# Editing an antibody Fv against a phage tail assembly chaperone

The starting design is an antibody Fv, a heavy and a light variable domain, set against a phage tail assembly chaperone from Ktedonobacterales (possibly one domain of the protein). Every structure and outcome here comes from computation, and none has been measured.

Target: MSWQIIHRVLGLALVDTTFWQALQNDPRTALREGGFQLTEKEQEAFCNLPRNNLSELSQQLLESLPAE

Starting design: VH: QVQLPESGPRLVKPSETLSLTCSVSGESINVPGVLWTWIRQHPGKGLEWIGNIFYSGKAHYSPSLKTRLTISIDTSKNQFYLRLNSATAADTAVYYCARMALRIENGQLLGLLMDVWGQGTTVTVSS VL: DIVMTQSPLSLPVTPGEPASISCRSSQSLSDGNGPSLLDWYLQKPGQSPQLLIYLVSNRFSGVPDRFSGSGSGTYFTLKISRVEAEDVGVYYCMQYSEFPPTFGQGTKVEIK

Structure prediction before any mutation:
């Protein structure tokens, strides 16, 4: 997942509680409706991350990089 | 005040392993949202990102160095490390450690800021 | 890898005069709706690099307001409205929009 996309997802989740709640409940739909262009592999990786709180998710996203 | 002194041998023979330590002082290395980073600067050239490590032990490596590169962390010593195998003259550089931190201010994401750098240590690879 | 190209590579300046440094990326640093993840650093003589500008245009804490950044897409500019003696050193742009992070080759600013 690109750093640019990670920044956009986290930036939106910080200021938009509706988006954050949608991301927790149905991440594929939330990402698609938020206009994020992710590969299927990136979407799968995101959906396997814990989303209990934004701090935990941000750590997991920063640790994830596109499979090279 | 956070400081990131680099240490290790300054002369490395070709084919041997380049090994450096970054000692973090003024804060715990065992924190989320920080990429503990290695950067190098070749003589007469610019800066090159080498890799980073998280407190969890997860590391990311420059694709050009990945096959020779290991970055590791010891949170109990508040240190992280660089190992570059099979050194050549092309690895002669000033090596910096840096803190690349996720910054949020007033509810807004500022990005990943590389706001703290070590003083740098020169490593020469020579016979 | 995204190649970052700076111009000029050497910039002699007269104190009190403006200075401008450009940075061009080999591909867009934005996906259209997000910020360009482009930062500027200054390495003063004998020192480590220090952060000046983050996310194209935001001054880092303690950076004088004579420094400003702008740009989008593939072309970015750092401007110094009135150069001072303490502004000498090598200026680097860095992108981290795409892995791996990459730096420009540097612009040496010196007093003529």
């Amino acid at each position: 997942m690109s750093w640019q996309i990670i920044h956009r997802v986290l930036g939106l989740a910080l200021v938009d509680t509706t988006f954050w709640q949608a991301l927790q409940n149905d991440p594929r739909t939330a990402l698609r409706e938020g206009g994020f262009q992710l590969t299927e592999k990136e979407q799968e990786a995101f959906c396997n991350l814990p989303r209990n709180n934004l701090s935990e998710l941000s750590q997991q996203l920063l640790e994830s990089l596109p499979a090279e | 005040q956070v400081q990131l002194p680099e240490s290790g041998p300054r002369l490395v023979k070709p084919s041997e392993t380049l090994s450096l330590t970054c000692s973090v002082s003024g804060e715990s290395i065992n924190v989320p949202g920080v990429l503990w980073t290695w950067i190098r600067q070749h003589p007469g050239k610019g800066l090159e990102w080498i890799g980073n490590i998280f407190y969890s032990g997860k590391a990311h490596y420059s694709p050009s160095l990945k096959t020779r590169l290991t970055i590791s962390i010891d949170t109990s010593k508040n240190q992280f490390y660089l190992r570059l195998n099979s050194a050549t003259a092309a690895d002669t550089a000033v090596y910096y450690c840096a803190r690349m931190a996720l910054r949020i201010e007033n509810g807004q994401l500022l990005g990943l800021l590389m706001d703290v750098w070590g003083q740098g240590t020169t490593v020469t690879v020579s016979s | 890898d995204i190649v970052m190209t700076q111009s000029p590579l050497s910039l002699p300046v007269t104190p009190g005069e403006p200075a401008s440094i450009s940075c061009r990326s080999s591909q867009s640093l934005s996906d259209g709706n997000g910020p360009s993840l482009l930062d500027w650093y200054l390495q003063k003589p004998g020192q480590s690099p220090q952060l000046l500008i983050y996310l194209v245009s935001n001054r880092f804490s303690g950076v004088p307001d004579r420094f400003s950044g702008s740009g989008s897409g593939t072309y970015f500019t750092l401007k110094i409205s009135r150069v001072e003696a303490e502004d000498v050193g090598v200026y680097y742009c860095m992108q981290y929009s795409e892995f791996p992070p990459t730096f420009g080759q540097g612009t040496k600013v010196e007093i003529k």

Binder residues carry H: or L: for the heavy or light chain, and target residues have no prefix. Numbering runs sequentially along each chain and follows no antibody scheme.

The Fv spans two helical stretches of the target. On the N-terminal one, H:Leu35, H:Leu112, L:Leu37 and L:Tyr96 gather around Trp3. The backbones of L:Pro35 and L:Ser97 hydrogen-bond to Gln4, and L:Asp31 forms a salt bridge with Arg8. From CDR-H3, H:Leu109 covers His7, Leu10 and Gly11, while H:Ile104 reaches Leu14.

On the C-terminal stretch, H:Phe54, H:Leu102 and H:Leu112 meet Leu62. Gln59 lies against H:Tyr55 and hydrogen-bonds to the backbone of H:Gly33, while H:Ser56, H:Lys58 and H:His60 surround Glu63.

Each variant is built on and compared with the incumbent, the best design so far.

## Serine in place of L:Gly32

With the starting design as the baseline, this edit leaves predicted affinity about level. Neither the glycine nor the serine makes steady contact from this CDR-L1 position, so the added hydroxyl has no lasting partner on the target. The glycine stays.

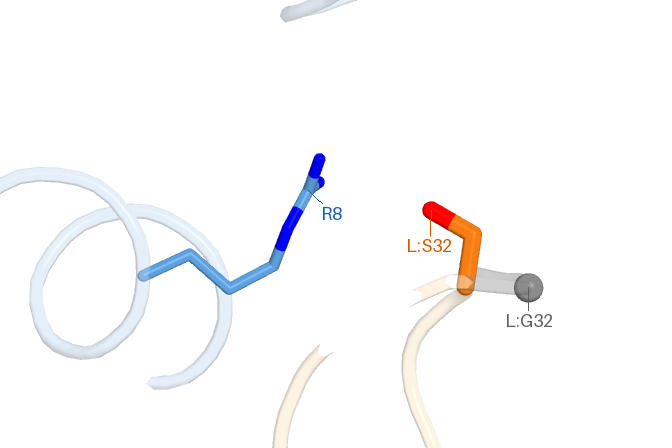
Serine in place of L:Gly32 near Arg8, with the old side chain gray, the new one orange and target residues blue, as in every close-up. Here and below, any dashes link polar atoms that lie close in one sampled model; the text goes by what most predictions agree on, which may be fewer bonds.

## Glycine in place of L:Asn33

With glycine at this neighboring position, the binder is predicted to match the incumbent. The asparagine only grazes Arg8, and so does the glycine, which suggests that the amide contributes little. The edit is not kept.

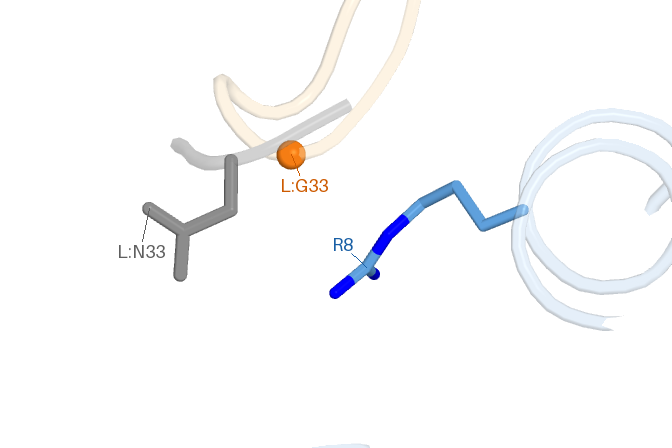
Glycine in place of L:Asn33, shown with Arg8.

## Aspartate in place of H:Leu112

Once aspartate enters this CDR-H3 position, the predicted interaction is undermined. The leucine rests against both Trp3 and Leu62, linking the two stretches of the target. The variant has no reliable pose, so its contacts are unknown. A likely explanation is that a carboxylate pays heavily to shed water between nonpolar side chains. The leucine remains.

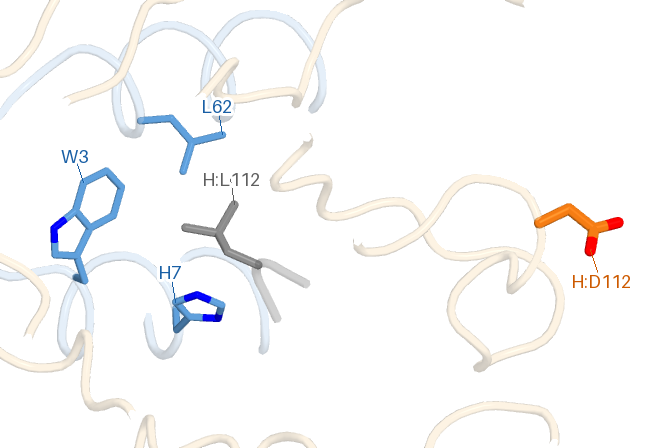
Aspartate in place of H:Leu112, with the variant laid onto the earlier design's pose beside Trp3, His7 and Leu62.

## Methionine in place of L:Phe99

The computed call on this CDR-L3 edit is neutral. Phenylalanine brushes Trp3 and Glu68, whereas the flexible methionine settles against Trp3, and L:Ser97 gains a hydrogen bond to Gln4. These contacts look useful but bring no clear advantage, so the incumbent stands.

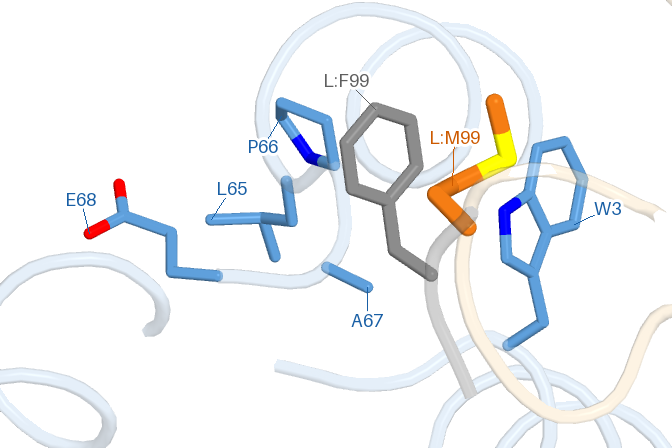
Methionine in place of L:Phe99, shown with Trp3 and the segment from Leu65 to Glu68.

## Asparagine in place of H:Tyr55

Owing to this CDR-H2 edit, the complex is predicted to strengthen. The tyrosine ring leans on Gln59, while asparagine forms a hydrogen bond with it. Amides can both donate and accept hydrogen bonds, so the smaller residue plausibly suits a glutamine better than the ring does. This variant becomes the incumbent.

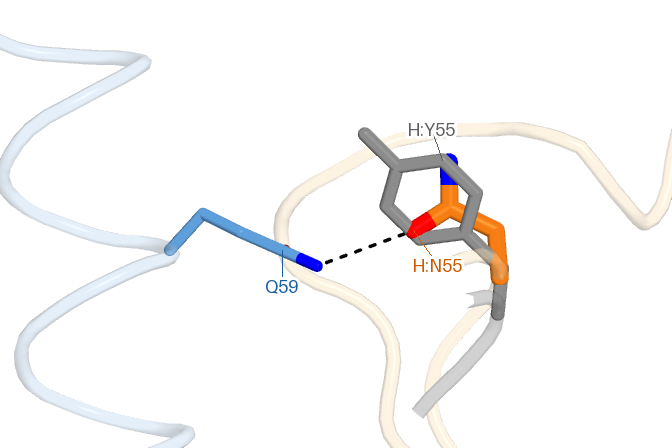
Asparagine in place of H:Tyr55, shown with Gln59.

## Tyrosine in place of H:Phe54

Against the new baseline, this edit sharply lowers predicted affinity. The phenylalanine in CDR-H2 lies against Leu62 and Glu63, and with tyrosine no dependable pose emerges. The residues differ only by a hydroxyl, so the site may lack either room or a bonding partner at the tip of the ring. Phenylalanine stays.

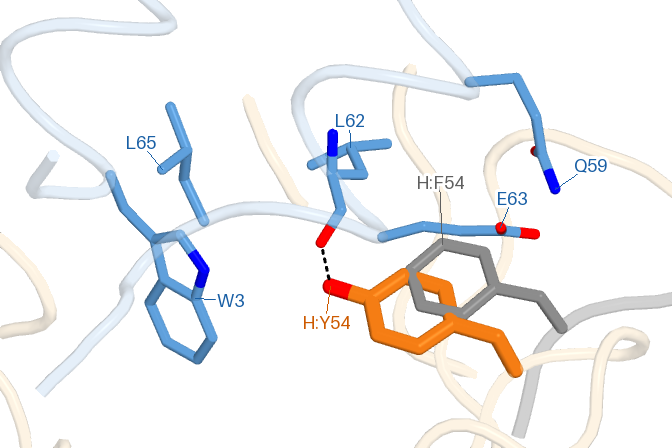
Tyrosine in place of H:Phe54, shown with Trp3, Gln59, Leu62, Glu63 and Leu65.

## Alanine in place of H:Leu102

With alanine at this CDR-H3 position, the binder is predicted to fall far below the incumbent. The leucine now touches Ser58 and Leu62 only lightly, yet shortening it leaves the complex without a trustworthy pose. Such faint contacts do not explain the loss. The side chain may fill space or support the shape of its loop, and it is retained.

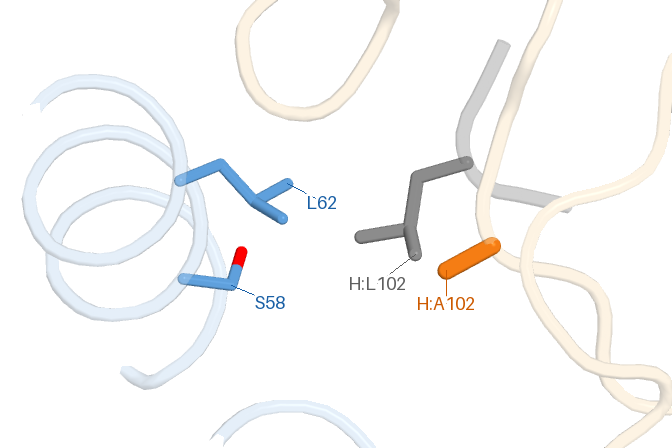
Alanine in place of H:Leu102, shown with Ser58 and Leu62.

## Tyrosine in place of L:Ser30

Once this CDR-L1 edit is made, the modelled interaction is weakened. Serine grazes Gln4, but the much larger tyrosine finds no steady contact, and L:Pro35 loses its contact with His7. The ring may disturb the loop while offering the target nothing in return. The edit is dropped.

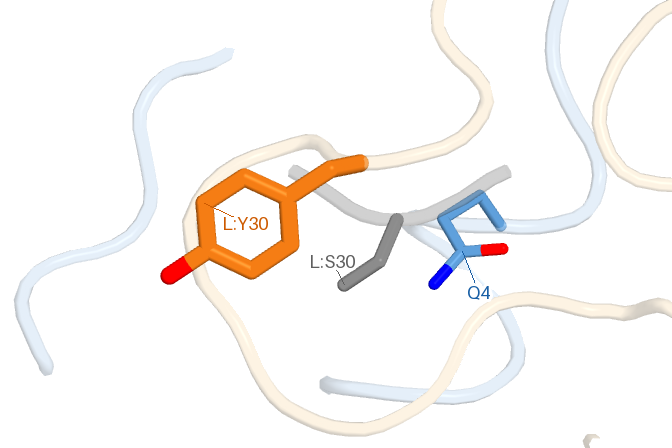
Tyrosine in place of L:Ser30, shown with Gln4.

## Leucine in place of H:Gly33

For predicted binding, the call on this CDR-H1 edit is favorable. Glycine offers only a backbone hydrogen bond to Gln59. Leucine keeps that bond and lays its side chain against Ser58 and Gln59. Even polar residues have carbon atoms to pack against, and the gain probably comes from covering them. The incumbent now carries H:Leu33 and H:Asn55.

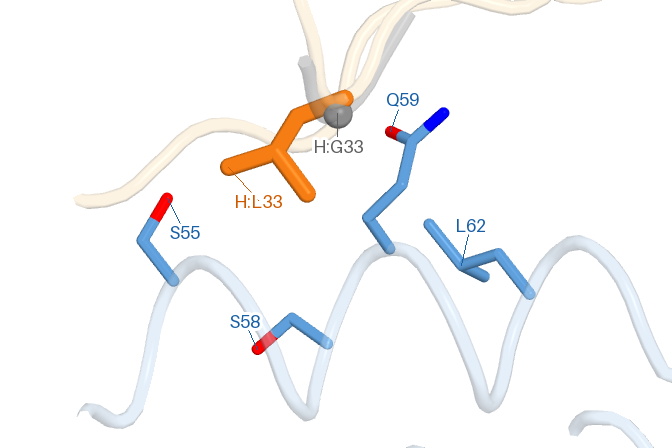
Leucine in place of H:Gly33, shown with Ser55, Ser58, Gln59 and Leu62.

## Asparagine in place of H:Ser56

With this CDR-H2 edit, the complex is expected to hold about as before. Both residues hydrogen-bond to Glu63, so one donor seems to stand in for another. Elsewhere, L:Asn33 settles against Arg8, and L:Leu37 and L:Ser97 against Gln4, without shifting the outcome. Serine stays.

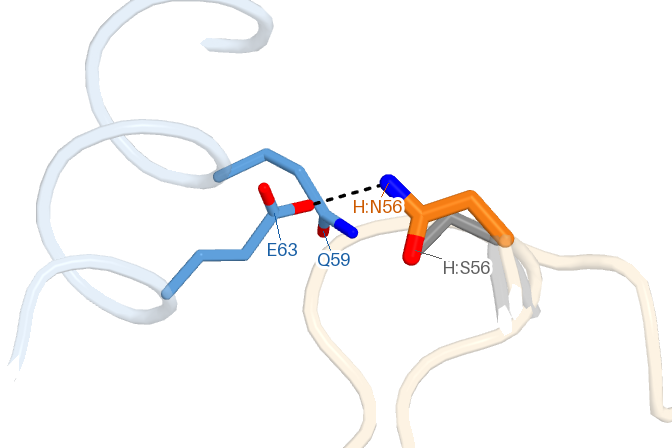
Asparagine in place of H:Ser56, shown with Gln59 and Glu63.

## Serine in place of L:Pro35

Relative to the incumbent, this CDR-L1 edit keeps predicted affinity at baseline. The proline's contact with His7 disappears, while L:Leu37 gains one with Gln4. The hydrogen bond from position 35 to Gln4 uses the backbone and survives, which may explain the tolerance. The edit is not carried forward.

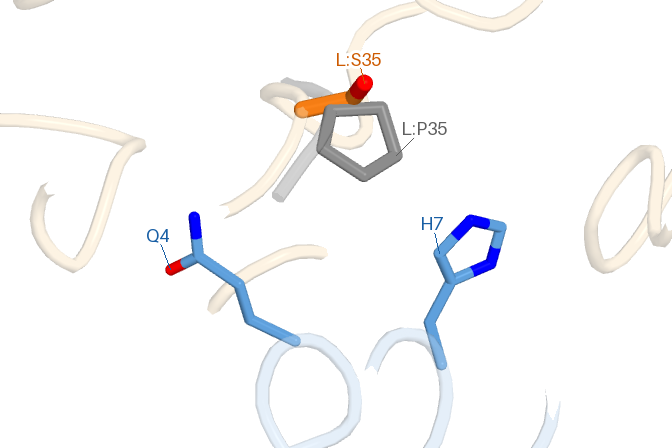
Serine in place of L:Pro35, shown with Gln4 and His7.

## Threonine in place of H:Pro32

With threonine at this CDR-H1 position, the binder appears in the model to equal the incumbent. Proline just reaches Gln59, and threonine sits more fully against it. H:Leu33 and H:Asn55 already engage that glutamine, so further contact may add little. Proline stays.

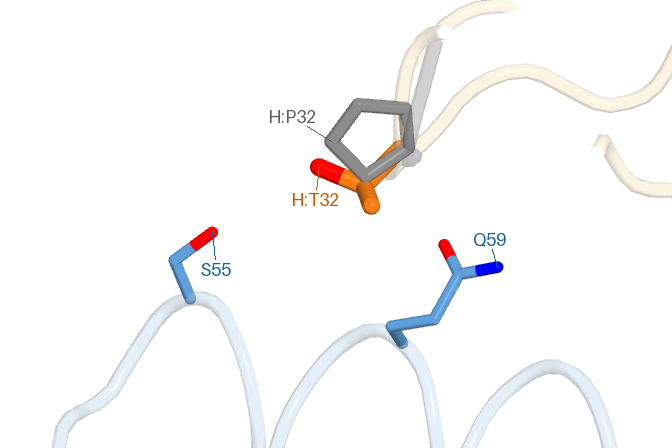
Threonine in place of H:Pro32, shown with Ser55 and Gln59.

## Isoleucine in place of L:Leu37

After this CDR-L1 edit, the predicted interaction is preserved. Isoleucine keeps the leucine's contacts with Trp3 and His7 and adds Gln4. The two isomers are similarly nonpolar, and the site seems to accept either branching pattern. The incumbent is unchanged.

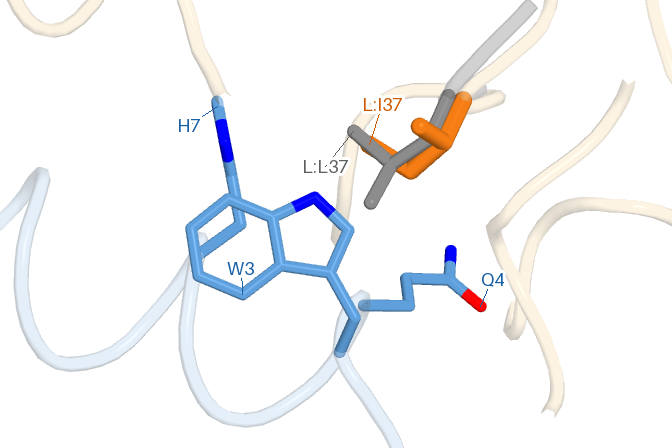
Isoleucine in place of L:Leu37, shown with Trp3, Gln4 and His7.

## Phenylalanine in place of L:Gly34

The computed verdict on this CDR-L1 edit is favorable. Glycine merely skims Gln4 and Arg8, whereas phenylalanine rests against His7 and Arg8. An aromatic ring suits both the flat imidazole of histidine and the long, positively charged side chain of arginine.

The surroundings also adjust. H:Leu33 reaches Ser55, H:Leu112 reaches His7, and the L:Leu37 backbone hydrogen-bonds to Gln4, while L:Pro35 loses touch with His7. The gain may therefore reflect both the ring and a reseating of the interface. L:Phe34 joins the incumbent.

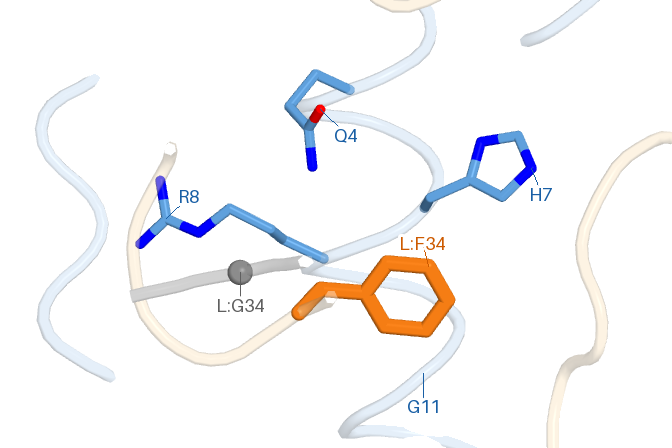
Phenylalanine in place of L:Gly34, shown with Gln4, His7, Arg8 and Gly11.

## Glycine in place of L:Asn33, beside L:Phe34

With this edit repeated next to the new ring, the modelled complex stays about as strong. Either residue again makes only glancing contact with Arg8. H:Leu102 moves closer against Leu62 and L:Pro101 loses contact with Trp3, with no clear net effect. Asparagine stays.

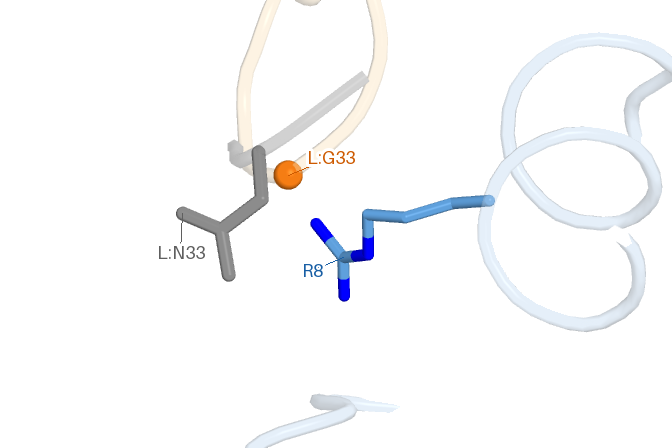
Glycine in place of L:Asn33, shown with Arg8.

## Serine in place of L:Gly32, with L:Phe34 present

Taking the incumbent as the baseline, this edit leaves predicted affinity about the same. The glycine now grazes Arg8, and the serine variant forms a backbone hydrogen bond to it. A bond at the edge of an interface competes with water, which may be why it earns so little. The edit is not kept.

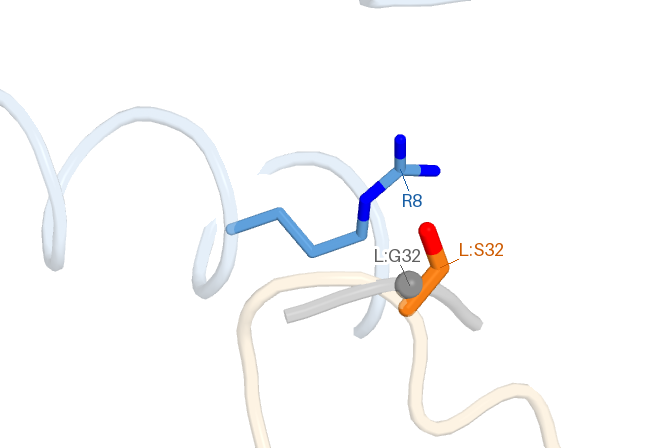
Serine in place of L:Gly32, shown with Arg8.

## Tyrosine in place of H:Leu102

With tyrosine here, the binder is predicted to underperform the incumbent by a wide margin. Leucine lightly touches His7, Leu10, Ser58 and Leu62. Tyrosine presses against His7, Leu10 and Leu62 and hydrogen-bonds to His7, which looks attractive locally.

However, H:His60 loses its contact with Leu65, H:Leu112 with Leu62, and L:Phe34 with His7. The larger ring seems to make its own contacts at the expense of the wider fit. Leucine stays.

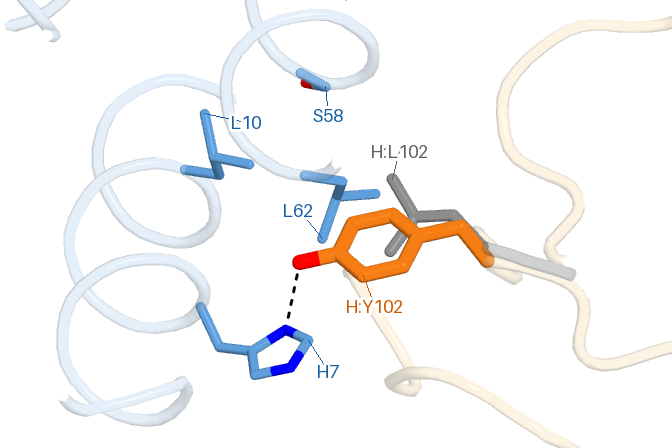
Tyrosine in place of H:Leu102, shown with His7, Leu10, Ser58 and Leu62.

## Serine in place of H:Leu102

Once serine occupies this position, the predicted interaction is severely undermined. Of the leucine's light contacts, only a faint one with Leu62 remains. H:Leu33 also loses Ser55, H:Leu109 loses Gly11, and L:Phe34 loses His7.

Alanine, serine and tyrosine all fare far worse, which suggests that this spot between the two helical stretches needs a nonpolar side chain of about leucine's size and shape. The edit is dropped.

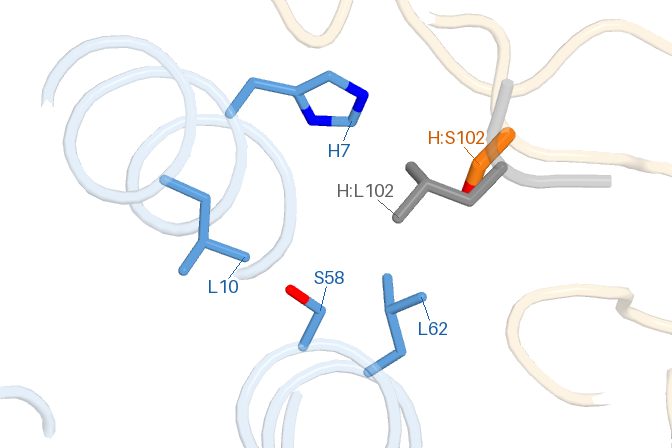
Serine in place of H:Leu102, shown with His7, Leu10, Ser58 and Leu62.

## The final design

The best design overall carries asparagine in place of H:Tyr55, leucine in place of H:Gly33 and phenylalanine in place of L:Gly34. It is predicted to bind far better than the starting design, and its interface is modelled with confidence.

Final design: VH: QVQLPESGPRLVKPSETLSLTCSVSGESINVPLVLWTWIRQHPGKGLEWIGNIFNSGKAHYSPSLKTRLTISIDTSKNQFYLRLNSATAADTAVYYCARMALRIENGQLLGLLMDVWGQGTTVTVSS VL: DIVMTQSPLSLPVTPGEPASISCRSSQSLSDGNFPSLLDWYLQKPGQSPQLLIYLVSNRFSGVPDRFSGSGSGTYFTLKISRVEAEDVGVYYCMQYSEFPPTFGQGTKVEIK

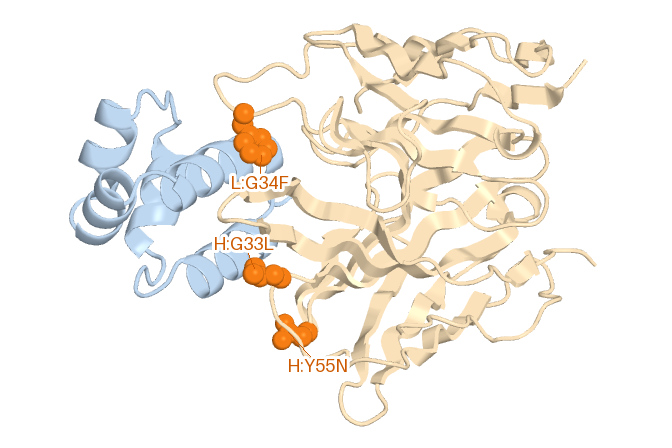
The whole final complex, with the target pale blue, the binder pale orange and the side chains that differ from the start as orange spheres.

## What this target wants from a binder

The predictions favor a closely fitted nonpolar center over Trp3 and Leu62, with leucine at H:112, phenylalanine at H:54 and leucine at H:102, however light the last one's contacts look. At L:37, either leucine or isoleucine serves. H:Leu35, L:Tyr96, H:Leu109 and H:Ile104 extend the cover from Trp3 to Leu14, though no variant tests them.

Around that center, the predictions favor an aromatic ring at L:34 against His7 and Arg8, a leucine at H:33 along Ser55, Ser58 and Gln59, and an amide at H:55 bonding to Gln59. Glu63 takes a small donor at H:56, either serine or asparagine. Backbone hydrogen bonds to Gln4 and Gln59 persist from the starting design to the final one.

They disfavor a negative charge at H:112, a hydroxyl on the H:54 ring, smaller or bulkier residues at H:102, and tyrosine at L:30. The edits tried at L:32, L:33, L:35, L:99 and H:32 make little predicted difference, so an added contact is worth pursuing only when the complex as a whole improves with it.